The starting design is an antibody Fv directed at a poly(3-hydroxyalkanoate) depolymerase from Bacillales, and it sits across a partly helical patch and the adjoining loops. All structures and outcomes described here come from computation, and none has been measured experimentally.

Target sequence, possibly a single domain of the protein: MNRQEITAVIIKNLYEIVPELEGRELRPEDRLSDLGLNSIDRADLISMVMEDLSLLQNQRSQFVGMSSIGELADGFLGKL

Starting design: VH: QVQLVQSGAEVKKPGASVKVSCKASGYTFNDYAINWMRQAPGQGLEWMGWIITYNGVPKYADKFQGRVTFTLDTSISTAYMELSRLRSDDTAVYYCARPQEGTAAYAYWGQGTLVTVSS VL: DVVMTQSPLSLPVTLGQPASISCRSSQSLVSTNLENRLHWYLQKPGQSPQLLIYKASNRASGVPDRFSGSGSGTDFTLKISRVEAEDVGVYYCMQYLGRNKTFGQGTKLEIK

A model of the two together, with the target as the first chain:
């Protein structure tokens, strides 16, 4: 998968966690905290994306420090 | 000035497919998801799913999974809903809708497209 | 799936009198940010639905202040303080927890 495909998976899961995002533009530089995700939502996002990408959940801690859509995409790209 | 204009009414036989268009104007098309709903005659509203206009990724309601396809033509700011293997109980008015800014509240609706499925 | 139940299904009201519509969900609609994921729509005869109330209690643009929404969790109420002839139509609540979105059955408001 390329960065663009991974970004699409992240955005799909963002729409499912925070449906209010249907009413705004999303860009790779958007920070998760600015999109209205609290710490519970961020953990859910990471787990859901890892499931969609078929990554083992024991690798989840590596993504916890990533704060934007693009940063997450780059992190996931490095694991595939 | 936000407008969603849908294609005209259609009459189909069971087993056919129908494709309804939804042309958006008055805003930046890629900034807002398009949602699809339907309403059978004398019945309530039913959500069919959404499509992310930024990248064309759809989400379908479980009931319609496998029979409905959402697509886009971003060059003309148009969303499409195609429903296959039509049955008589698919007779309904089909709506597209867009949320108001910053919410999932559908403030803007198309005028509706009546699809009649009869033998 | 979240089941949405409206009552009453038919609501005849005398012009100028108050009206109240109840909406119940089979599970809590409170988000992790403590917001209620519930909207109200009105479908006037022969028209497309229109947004009336969003996030349980916020009036949409252009909606008269005689409409108000309240409730939290699983129990929600739409109130009209003084019913006018233009309020005739079917009122729907809708939940949006993010997986499937579901509408209530609708409440048909009529002037008696």
């Amino acid at each position: 998968m390329n960065r663009q495909e991974i970004t699409a998976v992240i955005i799909k899961n963002l729409y499912e966690i925070v449906p209010e995002l249907e009413g705004r533009e999303l860009r790779p530089e958007d920070r998760l905290s600015d999109l209205g995700l609290n710490s519970i939502d961020r953990a859910d996002l990471i787990s859901m994306v890892m499931e969609d990408l078929s990554l083992l959940q024991n690798q989840r801690s590596q993504f916890v420090g990533m704060s934007s859509i693009g940063e997450l995409a780059d992190g996931f790209l490095g694991k595939l | 000035q936000v407008q969603l204009v849908q294609s005209g009414a259609e009459v189909k036989k069971p087993g056919a497919s129908v494709k309804v268009s939804c042309k958006a104007s008055g805003y930046t098309f890629n900034d807002y998801a398009i949602n699809w709903m339907r309403q059978a005659p004398g019945q309530g509203l039913e959500w069919m799913g959404w499509i992310i206009t930024y990248n064309g990724v759809p989400k379908y309601a479980d009931k319609f999974q496998g029979r409905v396809t959402f697509t886009l033509d971003t060059s003309i700011s148009t969303a499409y809903m195609e429903l296959s293997r039509l049955r008589s109980d698919d007779t309904a008015v089909y709506y597209c809708a867009r949320p108001q800014e910053g919410t999932a509240a559908y403030a803007y609706w198309g005028q509706g497209t009546l699809v009649t499925v009869s033998s | 799936d979240v089941v949405m139940t409206q009552s009453p299904l038919s609501l005849p009201v005398t012009l100028g009198q108050p009206a109240s519509i109840s909406c119940r969900s089979s599970q809590s609609l409170v988000s992790t940010n403590l917001e209620n994921r519930l909207h109200w729509y009105l479908q006037k005869p022969g028209q497309s639905p229109q947004l009336l109330i969003y996030k349980a209690s916020n009036r949409a643009s252009g909606v008269p202040d005689r409409f108000s929404g309240s409730g939290s969790g699983t129990d929600f109420t739409l109130k009209i303080s003084r019913v006018e002839a233009e309020d005739v139509g079917v009122y729907y609540c809708m939940q949006y927890l993010g997986r499937n979105k579901t509408f209530g059955q609708g409440t048909k408001l009529e002037i008696k």

Numbering is sequential along each chain. Binder residues are marked VH or VL, and unmarked residues belong to the target.

Target Glu22 forms hydrogen bonds with VH Asn35 and the VH Ala33 backbone, and a salt bridge with VL Lys101. Beside it, Gly23 pairs with the CDR-H3 backbone, while Pro19 and Glu20 meet VL Arg37 and VL Tyr96. CDR-H2 covers Ile11, Lys12, Tyr15 and Glu16, and CDR-L1 reaches Gly36, Asn38 and Asp41. This design is the current lead until a variant ranks higher.

Variant 1 changes VH alanine 104 to lysine and ranks far worse than the start. The alanine, in CDR-H3, rests against Pro19, whereas the variant cannot be placed reliably on the target. A long, charged side chain probably does not fit a space suited to a methyl group.

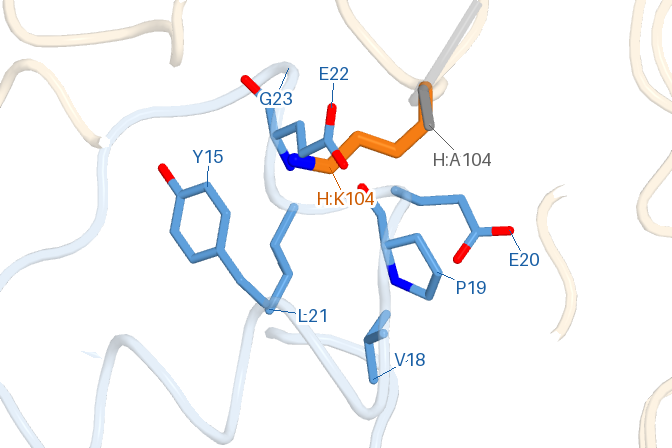
VH alanine 104 to lysine, overlaid on the earlier pose, with the old side chain gray, the new one orange and target residues, including Pro19 and Glu22, blue. Only one of the repeated predictions is pictured each time, with dashes for its possible hydrogen bonds; the description keeps to bonds found in a majority of the models.

Variant 2 combines VH tyrosine 54 to phenylalanine with VH threonine 103 to lysine and ranks about level with the current lead, so neither edit is kept. The phenylalanine retains the packing on Ile11 and adds Leu26. The lysine only grazes Glu20, Glu22 and Gly23, without the threonine's backbone hydrogen bond to Gly23. The edits may offset each other, or both may matter little.

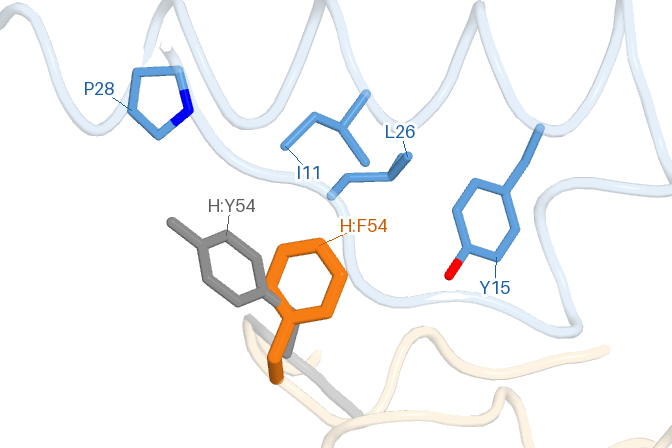
VH tyrosine 54 to phenylalanine, with target Ile11, Tyr15, Leu26 and Pro28.

Variant 3, VL asparagine 33 to methionine with VL glycine 98 to aspartate, scores far below the current lead. No dependable pose emerges. Methionine cannot reproduce the asparagine's hydrogen bonds to Asn38 and the Gly36 backbone, and the aspartate puts an acid where the glycine lies near Glu16. Either could account for the drop.

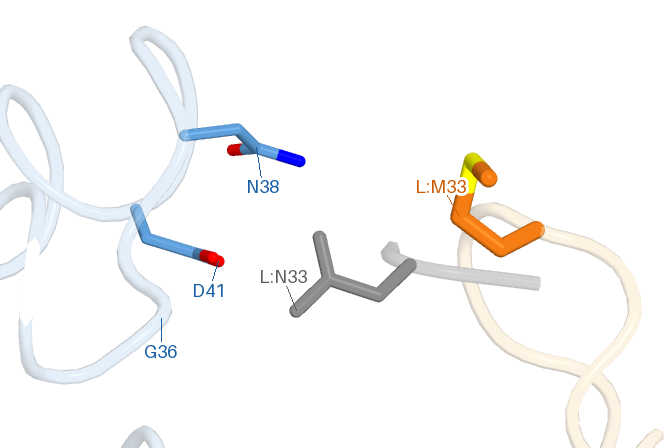
VL asparagine 33 to methionine, overlaid on the earlier pose beside target Gly36, Asn38 and Asp41.

In variant 4, VL asparagine 33 to serine and VL arginine 37 to tryptophan make the modelled interaction much weaker. The arginine normally packs against Pro19, bonds to the Ile17 backbone and forms a salt bridge with Glu20. The variant's placement is uncertain, but tryptophan lacks the positive charge, and serine may be too short to reach the asparagine's partners.

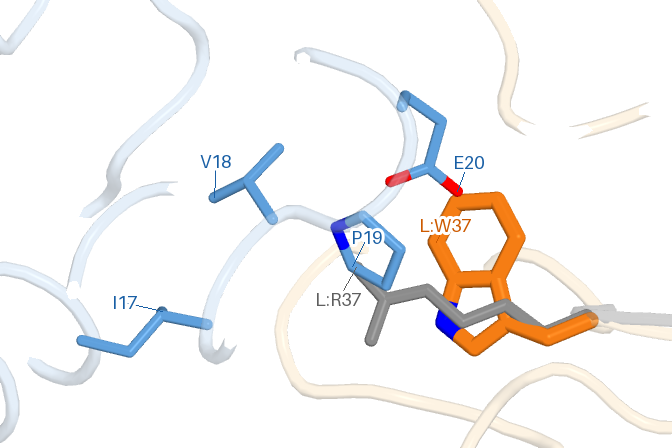
VL arginine 37 to tryptophan, overlaid on the earlier pose beside target Ile17 through Glu20.

Variant 5 pairs VH aspartate 31 to lysine with VH tryptophan 50 to tyrosine and ranks higher. The aspartate, in CDR-H1, sits close to the similarly charged Glu25, while the lysine merely brushes Gly23 and Arg24. In CDR-H2, the tryptophan lies against Tyr15 and its replacement against Glu22. Relief of repulsion and the fit of a smaller ring are both plausible contributors. Both edits pass into the current lead.

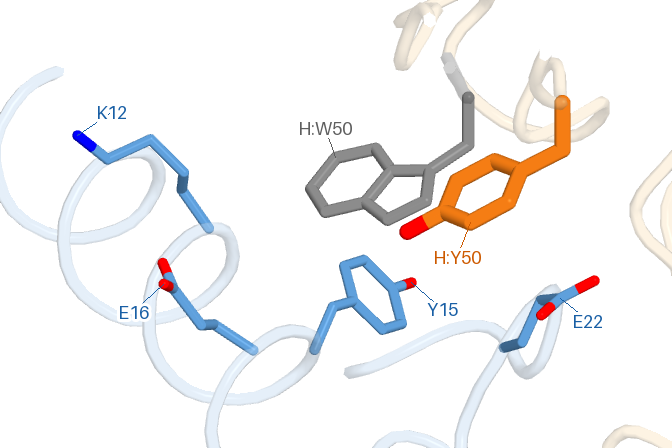
VH tryptophan 50 to tyrosine, with target Lys12, Tyr15, Glu16 and Glu22.

Variant 6 carries one edit, VL glutamate 35 to isoleucine, and is more likely to bind, by the model. The glutamate places a negative charge near Glu20. Because the isoleucine makes only marginal contact with that residue, the gain probably reflects lost repulsion more than new packing. This variant becomes the current lead.

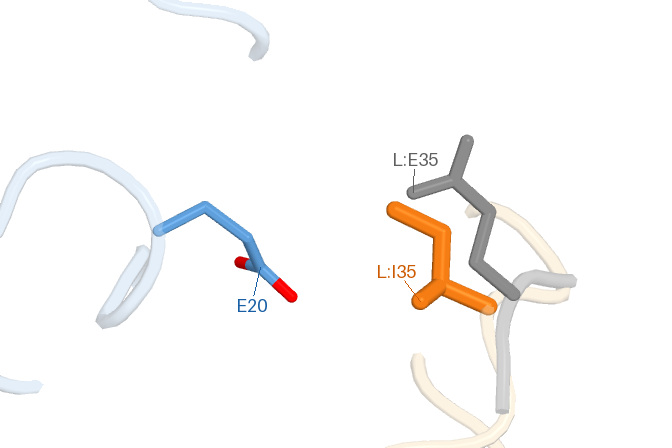
VL glutamate 35 to isoleucine, next to target Glu20.

Variant 7, VH tyrosine 50 to lysine with VL lysine 101 to arginine, ranks far lower. Both original residues engage Glu22, through packing and a salt bridge respectively, and the variant has no well-defined pose. Extra positive charge near this glutamate is apparently no substitute for the right side-chain shapes.

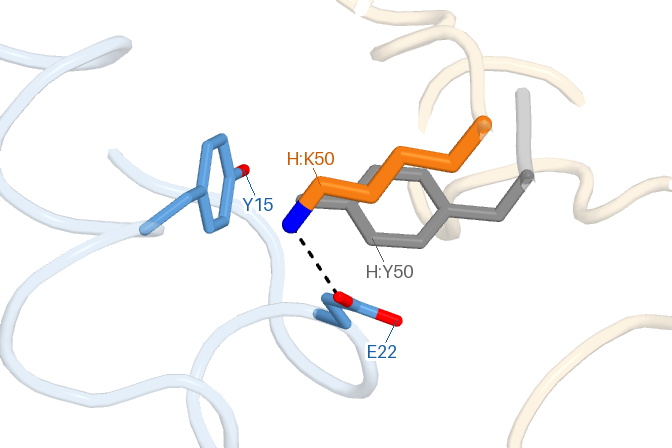
VH tyrosine 50 to lysine, with target Tyr15 and Glu22.

With VH tyrosine 50 to proline and VL tyrosine 96 to tryptophan, variant 8 is much less likely to bind, by the model. Its position on the target is unresolved. Proline removes the aromatic ring beside Glu22 and may distort the backbone. VL Tyr96 lies against Pro19 and Glu20 and hydrogen-bonds to the latter, an arrangement the bulkier tryptophan may not preserve.

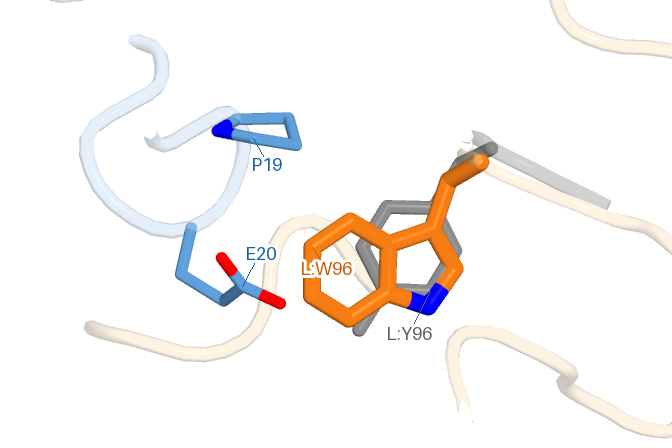
VL tyrosine 96 to tryptophan, overlaid on the earlier pose beside target Pro19 and Glu20.

Variant 9 changes VH asparagine 30 to glutamine and VH isoleucine 52 to tyrosine, and scores below the current lead. The glutamine loses a faint contact with Gly23. Where the isoleucine touches Tyr15 and Gly23, the tyrosine covers Ile11, Lys12 and Tyr15 and bonds to the Lys12 backbone. CDR-H1 also gains contacts, but VH Tyr54 loses those it makes in the current lead with Tyr15, Arg24 and Glu25. This mixed exchange does not clearly explain the decline.

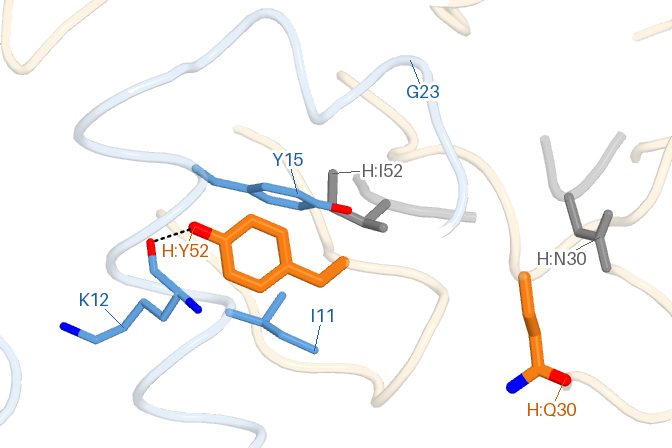
VH isoleucine 52 to tyrosine and VH asparagine 30 to glutamine, with target Ile11, Lys12, Tyr15 and Gly23.

Variant 10, VH tyrosine 32 to threonine with VH tyrosine 50 to isoleucine, ranks much worse. The threonine sits more firmly on Gly23, and the isoleucine still meets Glu22. Nearby, VH Tyr54 trades Tyr15 and Arg24 for Ile11, and VH Ala33 regains its starting backbone bond to Glu22. Losing the ring at VH position 50 may be costly, although the contacts show no obvious cause.

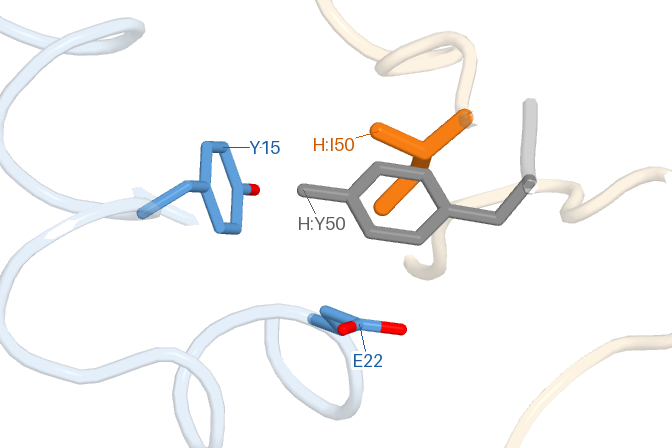
VH tyrosine 50 to isoleucine, with target Tyr15 and Glu22.

In variant 11, with VH tyrosine 32 to phenylalanine and VH tyrosine 54 to serine, the modelled interaction gets stronger. The phenylalanine settles against Gly23, which its predecessor only skims. The serine has no stable target contact, giving up hydrogen bonds to Tyr15 and the Leu26 backbone and packing on Arg24 and Glu25. VH Ile52 also leaves Gly23, and VL Thr32 leaves Ile40. In return, VH Lys31 meets Glu25, VH Ala33 bonds to the Glu22 backbone and VH Tyr50 reaches Tyr15. Together the edits may let the loops seat better, and both join the current lead.

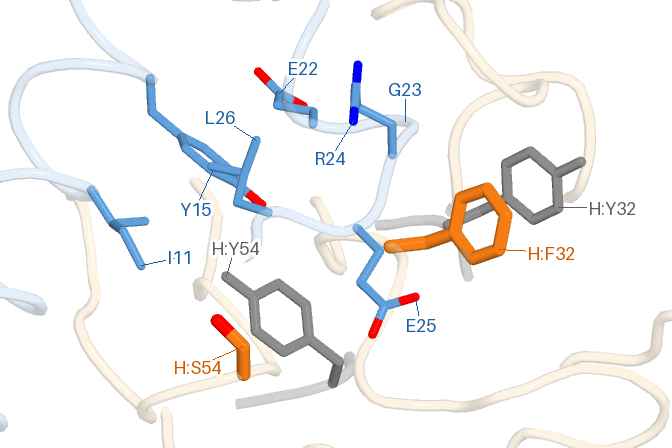
VH tyrosine 54 to serine and VH tyrosine 32 to phenylalanine, with target Ile11, Tyr15 and Glu22 through Leu26.

Variant 12 combines VH phenylalanine 32 to arginine with VH tyrosine 50 to leucine and scores far below the current lead. The arginine keeps the Gly23 packing and adds a hydrogen bond to that residue's backbone. The leucine holds Glu22 but loses Tyr15, suggesting that a branched side chain cannot span the surface a ring covers, though the arginine may share the blame.

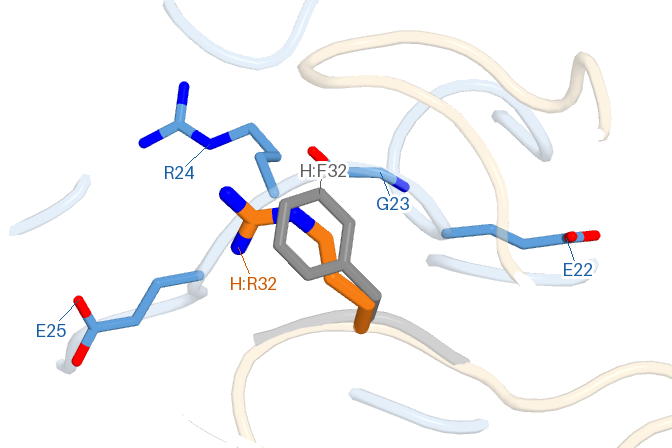
VH phenylalanine 32 to arginine, with target Glu22 through Glu25.

Variant 13 repeats VH tyrosine 50 to leucine, now with VL arginine 37 to lysine, and ranks far lower than the current lead. The Tyr15 contact again disappears. The lysine preserves the Glu20 salt bridge but not the arginine's packing against Pro19, and VL Thr32 loses its backbone hydrogen bond to Asn38. The recurrence casts suspicion on the leucine without isolating it.

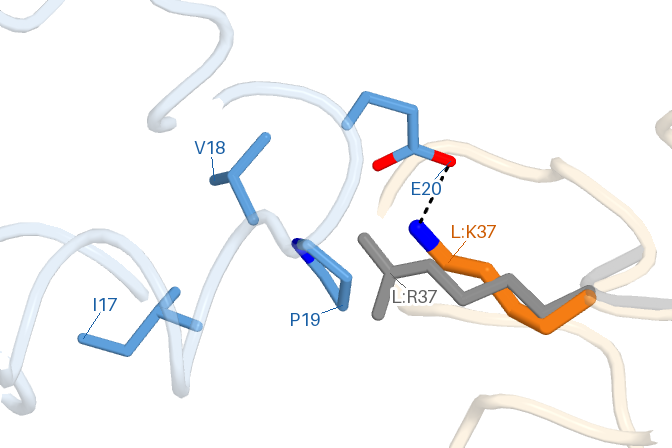
VL arginine 37 to lysine, with target Ile17 through Glu20.

VH isoleucine 52 to phenylalanine and VH proline 99 to tyrosine leave variant 14 with a much weaker modelled interaction. The phenylalanine keeps Tyr15 and exchanges Ile11 for Glu22. The new tyrosine retains the proline's contacts with Glu22 and Gly23, and both it and VH Tyr50 hydrogen-bond to Glu22. However, CDR-H1 loses its packing on Gly23 and Glu25 and its backbone bond to Glu22, perhaps because the larger rings wedge it away.

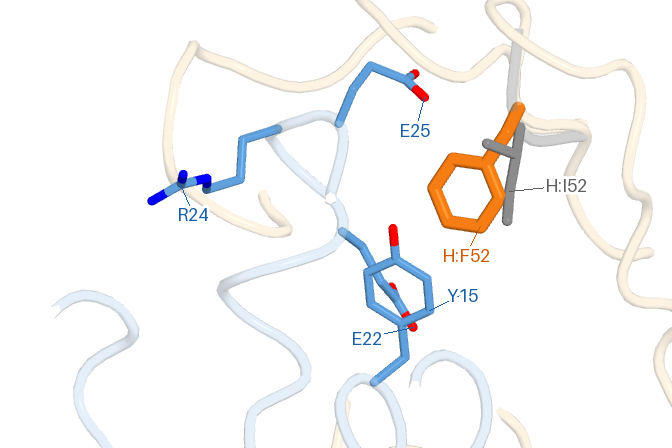
VH isoleucine 52 to phenylalanine, with the earlier binder overlaid on the new pose near target Tyr15, Glu22, Arg24 and Glu25.

Variant 15, VH asparagine 55 to isoleucine, leaves the ranking essentially unchanged and is not kept. The isoleucine maintains contact with Ala8 and adds Ile11, but VH Ile52 releases Ile11, so one hydrophobic contact appears simply to replace another.

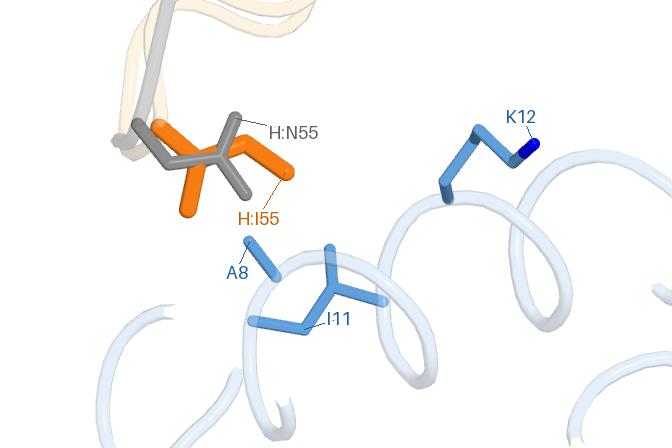
VH asparagine 55 to isoleucine, with target Ala8, Ile11 and Lys12.

The best design overall is variant 11, which ranks far better than the start and has a confidently predicted interface. In VH it carries aspartate 31 to lysine, tyrosine 32 to phenylalanine, tryptophan 50 to tyrosine and tyrosine 54 to serine, and in VL, glutamate 35 to isoleucine.

Final design: VH: QVQLVQSGAEVKKPGASVKVSCKASGYTFNKFAINWMRQAPGQGLEWMGYIITSNGVPKYADKFQGRVTFTLDTSISTAYMELSRLRSDDTAVYYCARPQEGTAAYAYWGQGTLVTVSS VL: DVVMTQSPLSLPVTLGQPASISCRSSQSLVSTNLINRLHWYLQKPGQSPQLLIYKASNRASGVPDRFSGSGSGTDFTLKISRVEAEDVGVYYCMQYLGRNKTFGQGTKLEIK

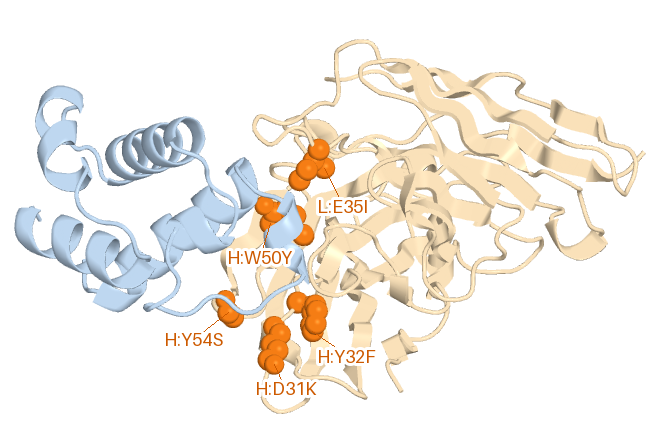
The final complex, with the target pale blue, the binder pale orange and side chains that differ from the start as orange spheres.

The predictions favor a binder that closely fits the target stretch from Pro19 to Gly23 and complements its acidic surface. Glu22 is served by VH Asn35, VL Lys101 and the VH Ala33 backbone, and Gly23 by VH Phe32 and the CDR-H3 backbone. Pro19 and Glu20 suit VL Arg37 and VL Tyr96, which combine packing with polar bonds, alongside a small residue at VH position 104. Tyrosine is favored at VH position 50, spanning Tyr15 and Glu22. Every nonaromatic replacement there ranks far worse, although each comes with a second edit. At the flanks, VH Lys59 pairs with Glu16, and polar VL Thr32 and VL Asn33 hold the Asn38 region, while VH positions 54 and 55 tolerate change.

The predictions disfavor acids facing Glu20 or Glu25 and a long, charged residue at VH position 104. Paired edits also argue against large rings at VH positions 52 and 99 and against replacing VL Asn33, VL Arg37, VL Tyr96 or VL Lys101.